# Substitutions in a minibinder against bacterial ferritin

The target was bacterial ferritin from Neisseria meningitidis serogroup A / serotype 4A.

Target sequence: MQGNQAVVDYMNELLSGELAARDQYFIHSRLYSEWGYTKLFERLNHEMEEETTHAEDFIRRILMLGGTPKMARAELNIGTDVVSCLKADLQTEYEVRDALKKGIKLCEEAQDYVSRDLMVAQLKDTEEDHAHWLEQQLRLIELIGEGNYYQSQL

Starting binder: GKMTKEELLAENRRLKANKKDLKRKLREVRKKVDDPKLFKFVLEQVKIILKNLDRQIEEIEKAYS

In silico complex, binder last:
């Protein structure tokens, strides 16, 4: 099947973002593990696995549309403590959210509803699960302090 | 490494101080947070932390009793 070239090209940009997020969450999960925060490690390792699934879905769709999957190198935002890692990850989720919204509009303009539905499903995950959870963590830290929060994440 | 008795007593004091501080912070959150859903979320997290702190304190006190 020959897909719309603008959609395929933009989906490769989304793919690059998903793989960057995956690598960033992989590194942050390992930092949490080294610091002894087992629950943070487990959550971020799960997030890394979900970003891998998101990337796989884009690769499969790009191939179906007759495109070639590719990745541009991206700079990762690696934190140095729990709070900076959470903030970096939340910023990454906002950037993914905004990129997905742009892709959805592009798919609608191209009448590529299958690619649109894929991006809408990922947008739901981004807003209602990934970003929401990070917002809750940072809000909890603000309200009860870092020390109490760290105790909850052992 | 295995903790000494002196390290266990210091950890017990630290855990009890954390518990007192967390209760104080929960009272502050109740005063300044108007959103009932947010307060319920915070309360649920605080209850989990307090239960874990109580369990850790009990285990330390058994170890040197």
């Amino acid at each position: 099947m020959q897909g719309n070239q603008a959609v395929v090209d933009y989906m490769n940009e989304l793919l690059s973002g998903e793989l960057a997020a995956r690598d960033q969450y992989f590194i942050h999960s390992r930092l949490y593990s080294e610091w002894g925060y087992t629950k943070l490690f487990e959550r971020l390792n799960h997030e890394m696995e979900e970003e891998t699934t998101h990337a796989e879905d884009f690769i499969r769709r790009i191939l179906m549309l007759g495109g070639t999957p590719k990745m541009a190198r991206a700079e990762l935002n690696i934190g140095t403590d729990v709070v900076s890692c959470l903030k970096a990850d939340l910023q990454t989720e906002y950037e993914v959210r905004d990129a997905l919204k742009k892709g959805i509009k592009l798919c609608e303009e191209a009448q590529d509803y299958v690619s649109r539905d894929l991006m809408v499903a990922q947008l739901k995950d981004t807003e209602e699960d990934h970003a929401h959870w990070l917002e809750q963590q940072l809000r909890l830290i603000e309200l009860i302090g870092e020390g109490n929060y760290y105790q909850s994440q052992l | 490494g295995k903790m000494t008795k002196e390290e266990l007593l210091a950890e017990n004091r630290r855990l009890k101080a954390n518990k007192k501080d967390l209760k104080r912070k929960l009272r502050e959150v109740r005063k300044k947070v108007d959103d009932p859903k947010l307060f319920k979320f915070v309360l649920e997290q605080v209850k989990i932390i307090l239960k874990n702190l109580d369990r850790q304190i009990e285990e330390i006190e058994k170890a040197y009793s």

Every structure and binding outcome described here was computed, and none was measured.

## The surface from Q136 to Q151

The first variant carried N18Q in helix 1 of the binder, where N18 only grazed the target's N148. Predicted binding was greatly improved, and this variant became the reference, the design on which further substitutions were made and judged. Q18 formed hydrogen bonds with the target's N148 and the backbone of G147, probably because the extra methylene brought its amide within reach. On binder helix 2, I49 gained contact with target Q151, and N52 bonded to that residue's backbone.

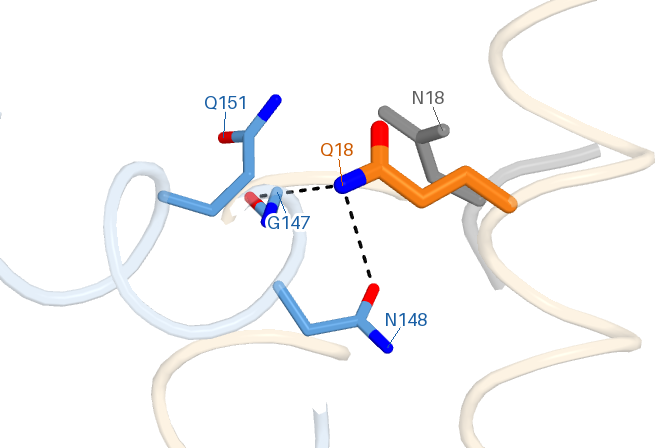
N18Q, with the old side chain in gray, the new one in orange and target residues G147, N148 and Q151 in blue. In every panel, a dashed line is a polar contact in that particular model; a bond that most other predictions lack is treated as absent in the text.

Next came V29M, L38V and F41S. V29 had rested against the target's L143, L38 against R139 and L143, and F41 against Q136 and L140. The combination was predicted to be very harmful. M29 still met L143, but V38 kept only R139, and S41 had no lasting partner. Shrinking these side chains likely uncovered the target's leucines, though no single substitution could be blamed.

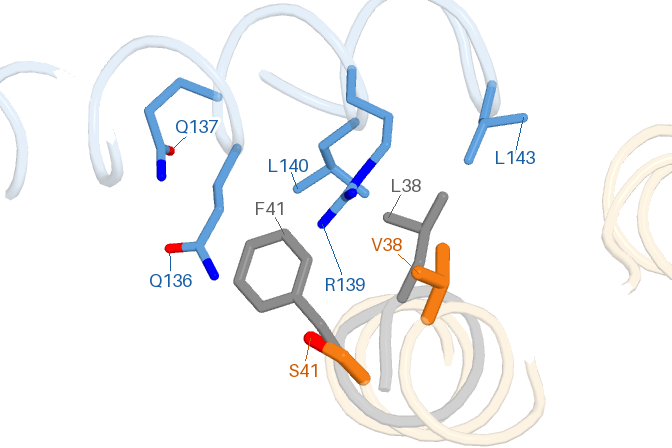
L38V and F41S beside target residues Q136, R139, L140 and L143.

L15K, L22V and N52M were tried together. L15 had brushed the target's Q151, L22 had lain against I144 and N148, and N52 had bonded to the Q151 backbone. Predicted binding was essentially unchanged, so the reference stayed. K15 still brushed Q151, V22 kept only N148, and binder K25 lost its hydrogen bond to the I144 backbone. New packing of M52 against target L154 and of I49 against N148 may have offset the losses.

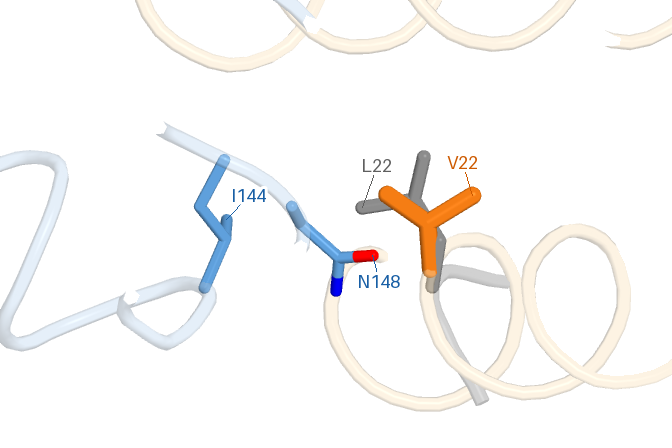
L22V with target residues I144 and N148.

I60A shortened a residue late in binder helix 2 that had no consistent contact with the target. It was predicted to be harmless but was not kept. A60 made no contact either, suggesting that the interface did not need bulk here.

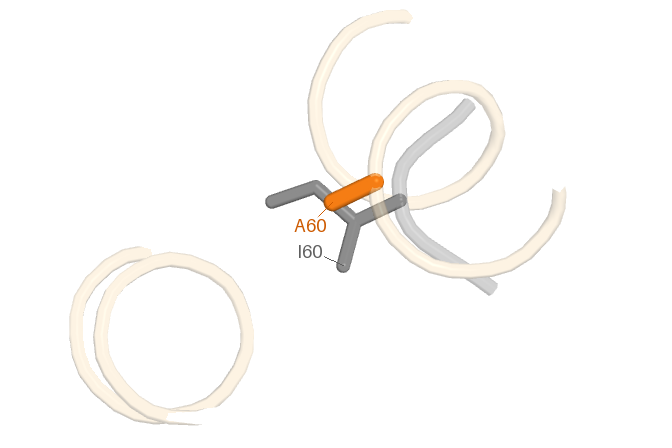
I60A, with no target residue near enough to draw.

Threonine entered at several sites through Q18T, F41T and Q56T. Q18 had bonded to the target's G147 and N148, F41 had covered Q136 and L140, and Q56 had bonded to Q151. Predicted binding was sharply reduced, and the binder could not be placed reliably on the target. Short, branched threonine plausibly supplied neither the reach of glutamine nor the broad face of phenylalanine.

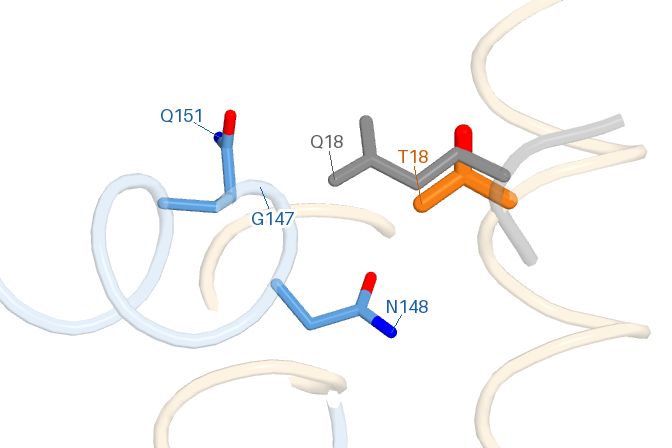
Q18T with target residues G147, N148 and Q151.

## Around I144 and N148

K25Y replaced a binder lysine that lay against the target's I144 and hydrogen-bonded to its backbone. This substitution was predicted to be harmful. Y25 kept the packing without the bond, while binder D21 lost its bond to target N148 and L22 lost contact with I144. The variant containing L22V had tolerated similar losses at I144, so the cost may have come from the bulky ring disturbing its neighbors, particularly D21.

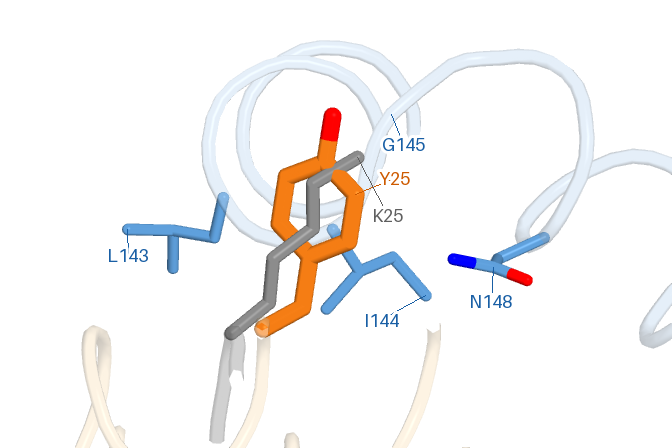
K25Y among target residues L143, I144, G145 and N148.

Another variant combined K25Y with Q18L and F41N. In the reference, K25 engaged the target's I144, Q18 bonded to G147 and N148, and F41 touched Q136 and L140. Predicted binding was greatly reduced. The binder sat differently, with L18 on I144, Y25 on L140 and L143, and N41 without a stable contact. Leucine cannot make the side-chain hydrogen bonds of glutamine, and losing these along with the phenyl ring may have let the binder shift.

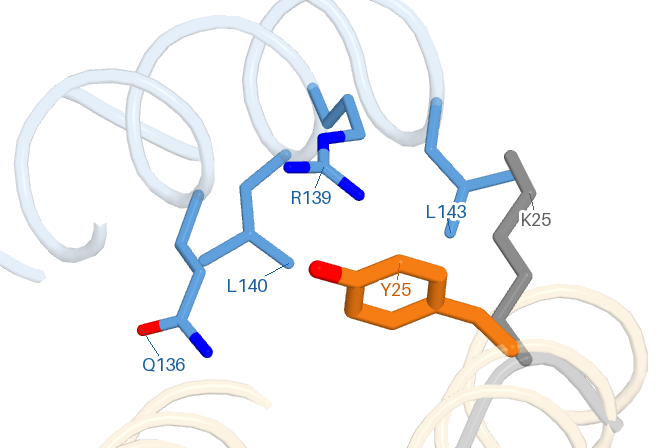
K25Y near target residues Q136, R139, L140 and L143, with the old binder laid onto the variant's pose.

D21T, I49R and L53A involved both binder helices. D21 had bonded to the target's N148, I49 had nestled against Q151 and S152, and L53 had touched Q151. Together they were predicted to be highly harmful, and no dependable arrangement of the complex emerged. A long, charged arginine may have fitted poorly where isoleucine had packed, but the other substitutions could have mattered as much.

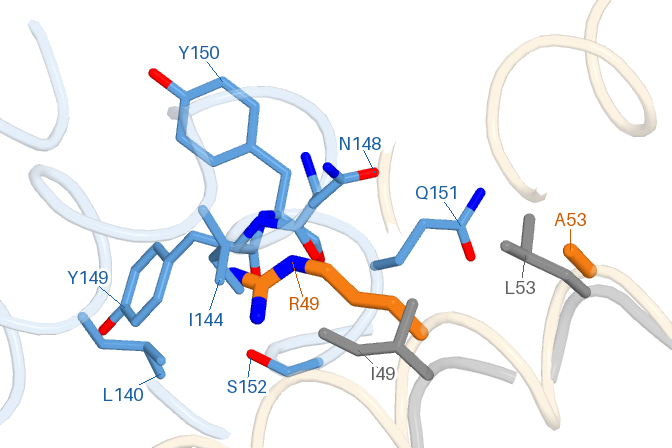
I49R and L53A, with the variant laid onto the reference pose, near target residues including N148, Q151 and S152.

K31R, K32E and L53I followed. K31 had no regular partner, K32 skimmed the target's L143, and L53 leaned on Q151. Predicted binding remained about the same, and the reference was retained. Neither R31 nor E32 held a contact, while I53 packed against Q151 much as leucine had. Exchanging similar aliphatic side chains apparently preserved what position 53 needed.

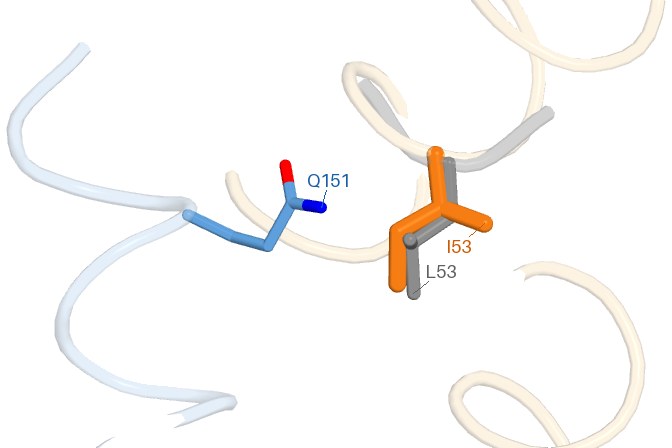
L53I beside target residue Q151.

D21S, K25I and V42W altered the binder's hydrogen bond to target N148, its packing and backbone bond at I144, and its packing against L140, respectively. Predicted binding was strongly reduced. The modelled placement was too uncertain for contacts to be read. Tryptophan may have been too large for the valine site, or serine too short to stand in for aspartate.

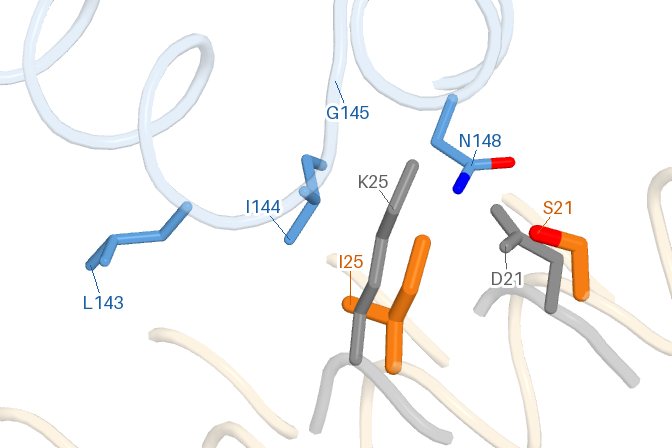
K25I and D21S with target residues L143, I144, G145 and N148.

## Where helix 2 meets Q151

One variant joined V29I, I49D and N52T. V29 had touched the target's L143, I49 had lain against Q151 and S152, and N52 had bonded to the Q151 backbone. The set was predicted to be very harmful. I29 kept L143, but D49 retained only S152, and T52 made no persistent contact. Binder Q18 also lost its bond to N148, while gaining packing against Q151. Since N52 had been replaced before without a net cost, a charge at the nonpolar position 49 was a reasonable suspect, although threonine at 52 may have contributed.

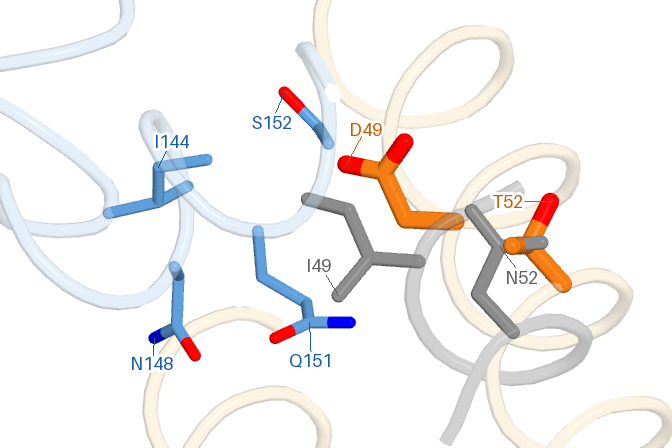
I49D and N52T facing target residues I144, N148, Q151 and S152.

L53I returned alongside K23L and L26F. L53 had packed against the target's Q151, whereas K23 and L26 in binder helix 1 had no sustained target contact. Predicted binding was improved, and this variant became the reference, carrying N18Q with it. I53 still met Q151, L23 and F26 stayed off the target, and binder K25 lost its bond to the I144 backbone. These contacts did not explain the gain. The helix 1 substitutions might have steadied the binder's own fold, but neither was tested alone.

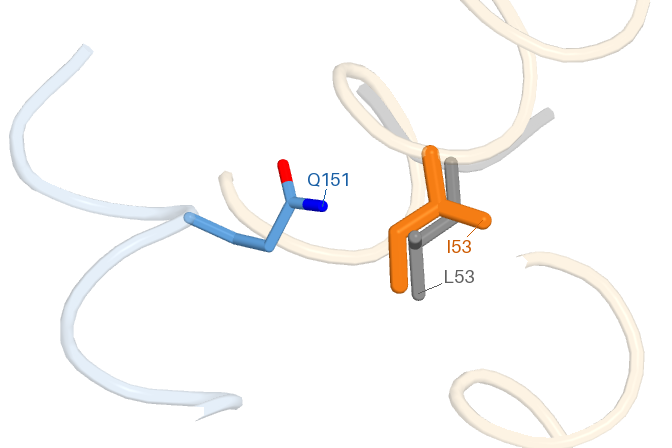
The binder's L53I substitution next to target residue Q151.

Q56D was then made at a binder glutamine that hydrogen-bonded to the target's Q151. On its own, it greatly reduced predicted binding. D56 scarcely reached Q151, and the bonds that binder Q18 and N52 made to Q151 in the reference disappeared too, although L38 gained contact with target L143. The shorter, charged aspartate has no side-chain donor, and it probably unsettled the wider polar network around Q151.

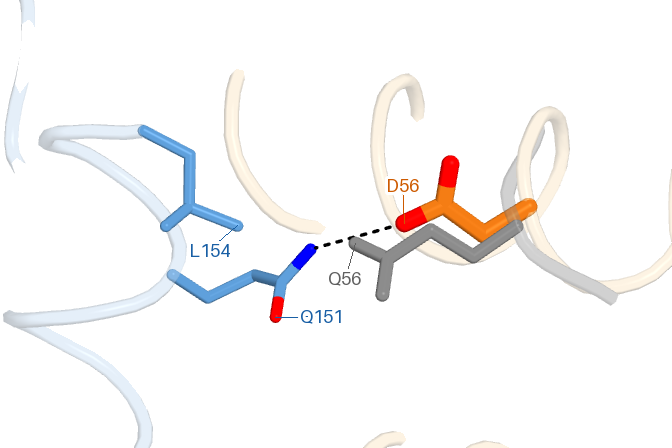
Q56D with target residues Q151 and L154.

## Along helix 2

F41Y, V42L and N52T were introduced together. F41 had covered the target's Q136 and L140, V42 had also touched L140, and N52 had bonded to the Q151 backbone. Though chemically modest, the changes were predicted to be very harmful, leaving no trustworthy placement of the binder. There may have been little room near L140 for an added hydroxyl or methylene, but the effect of N52T could not be separated out.

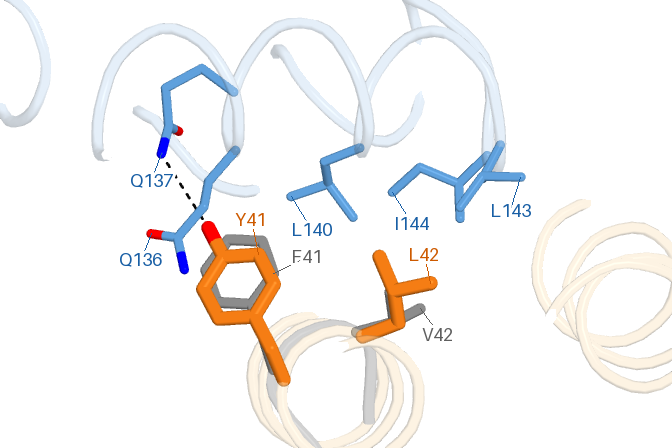
F41Y and V42L near target residues Q136, Q137, L140, L143 and I144.

P36K replaced a proline at the start of binder helix 2 that had no steady partner on the target. Predicted binding was effectively unchanged, and the substitution was not carried forward. K36 also stayed clear, so the rigidity of proline seemed unnecessary for this interface.

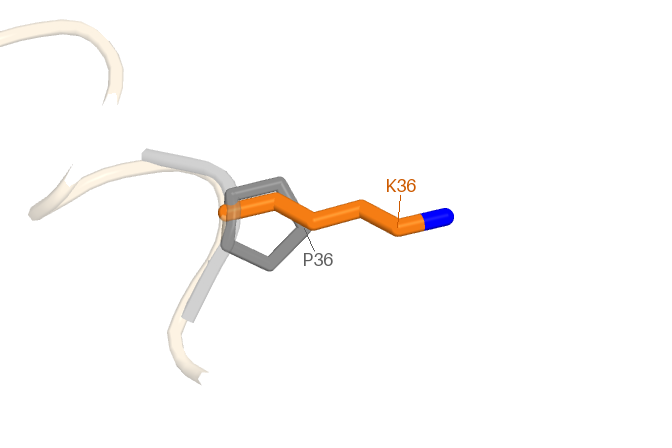
P36K, with no target residue within drawing distance.

K40R exchanged one positive side chain for another at a binder position without lasting target contact. The swap was predicted to be harmless, and the reference stood. R40 found no partner either, which probably explained the lack of effect despite its place beside F41.

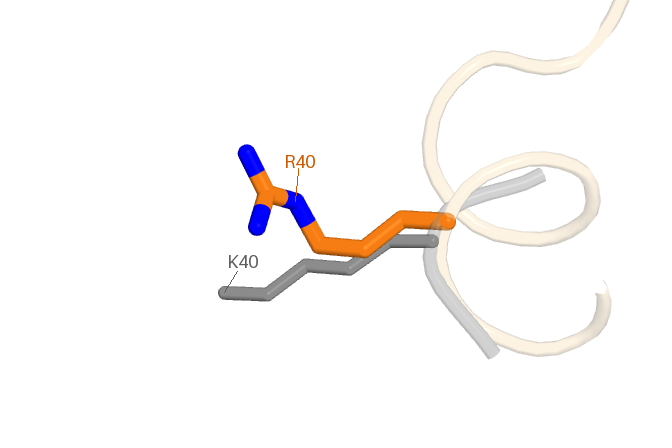
K40R, with no target residue close enough to show.

L50A trimmed a binder leucine that, unlike its neighbor I49, did not consistently touch the target. It left predicted binding about unchanged and was not adopted. A50 likewise made no contact, and the helix apparently presented its binding face without the larger side chain.

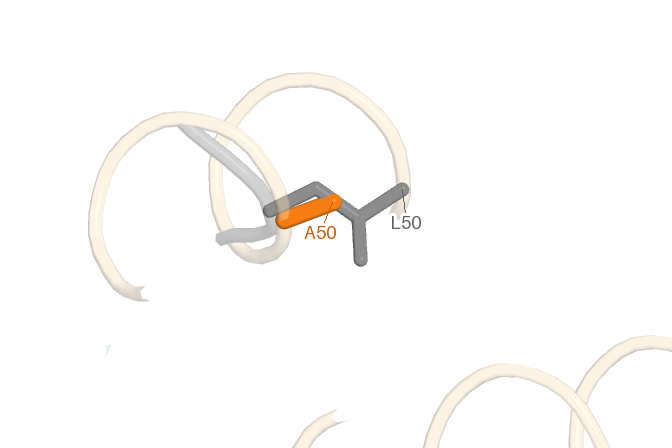
L50A, with no target residue near enough to appear.

I53K put a lysine where the binder's isoleucine rested on target Q151. Predicted binding was severely reduced. K53 only grazed N148 and Q151, and on the other helix Q18 lost its hydrogen bonds to the target's G147, N148 and Q151. Because both leucine and isoleucine had served here, nonpolar packing at 53 likely helped hold the nearby polar contacts in place.

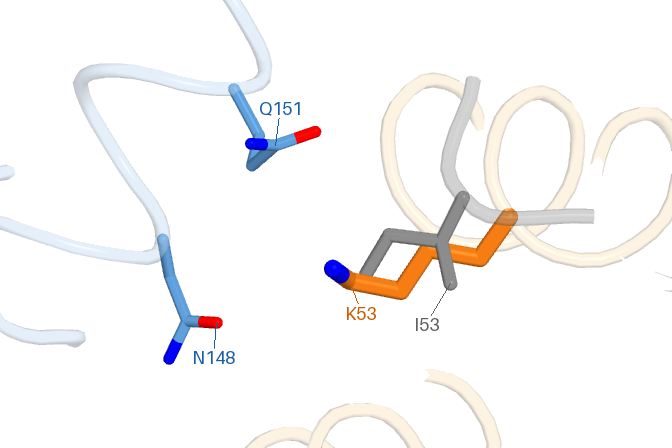
I53K beside target residues N148 and Q151.

## The interface as a whole

The best design carried N18Q, K23L, L26F and L53I. Its predicted binding was greatly improved over the start, and its interface was modelled with confidence.

Final binder: GKMTKEELLAENRRLKAQKKDLLRKFREVRKKVDDPKLFKFVLEQVKIILKNIDRQIEEIEKAYS

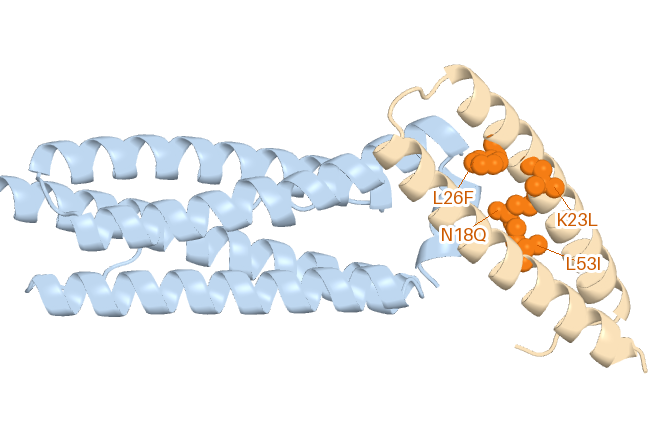
The whole final complex, with the target in pale blue, the binder in pale orange and side chains that differ from the start as orange spheres.

The predictions favored polar side chains with enough reach around the target's G147, N148 and Q151. The clearest evidence was for glutamine at binder positions 18 and 56, where the shorter N18 and D56 each fared far worse. D21 and N52 added hydrogen bonds, though neither was tested alone. Beside this network, the favored designs kept aliphatic packing, with isoleucine at 49 and leucine or isoleucine at 53.

Across the target's Q136, R139, L140, L143 and I144, the predictions favored keeping the mostly nonpolar cover supplied by binder L22, K25, V29, V33, L38, F41, V42 and Q45. Lysine did better than tyrosine at 25, even though its hydrogen bond to the target was dispensable. Every variant that replaced F41 did much worse, always in company with other substitutions.

Binder positions 36, 40, 50 and 60 tolerated the substitutions tried without a predicted gain. The predictions argued against lysine at 53, aspartate at 56 and tyrosine at 25, and, less certainly, against a charge at 49, a larger side chain at 42 or the loss of phenylalanine at 41.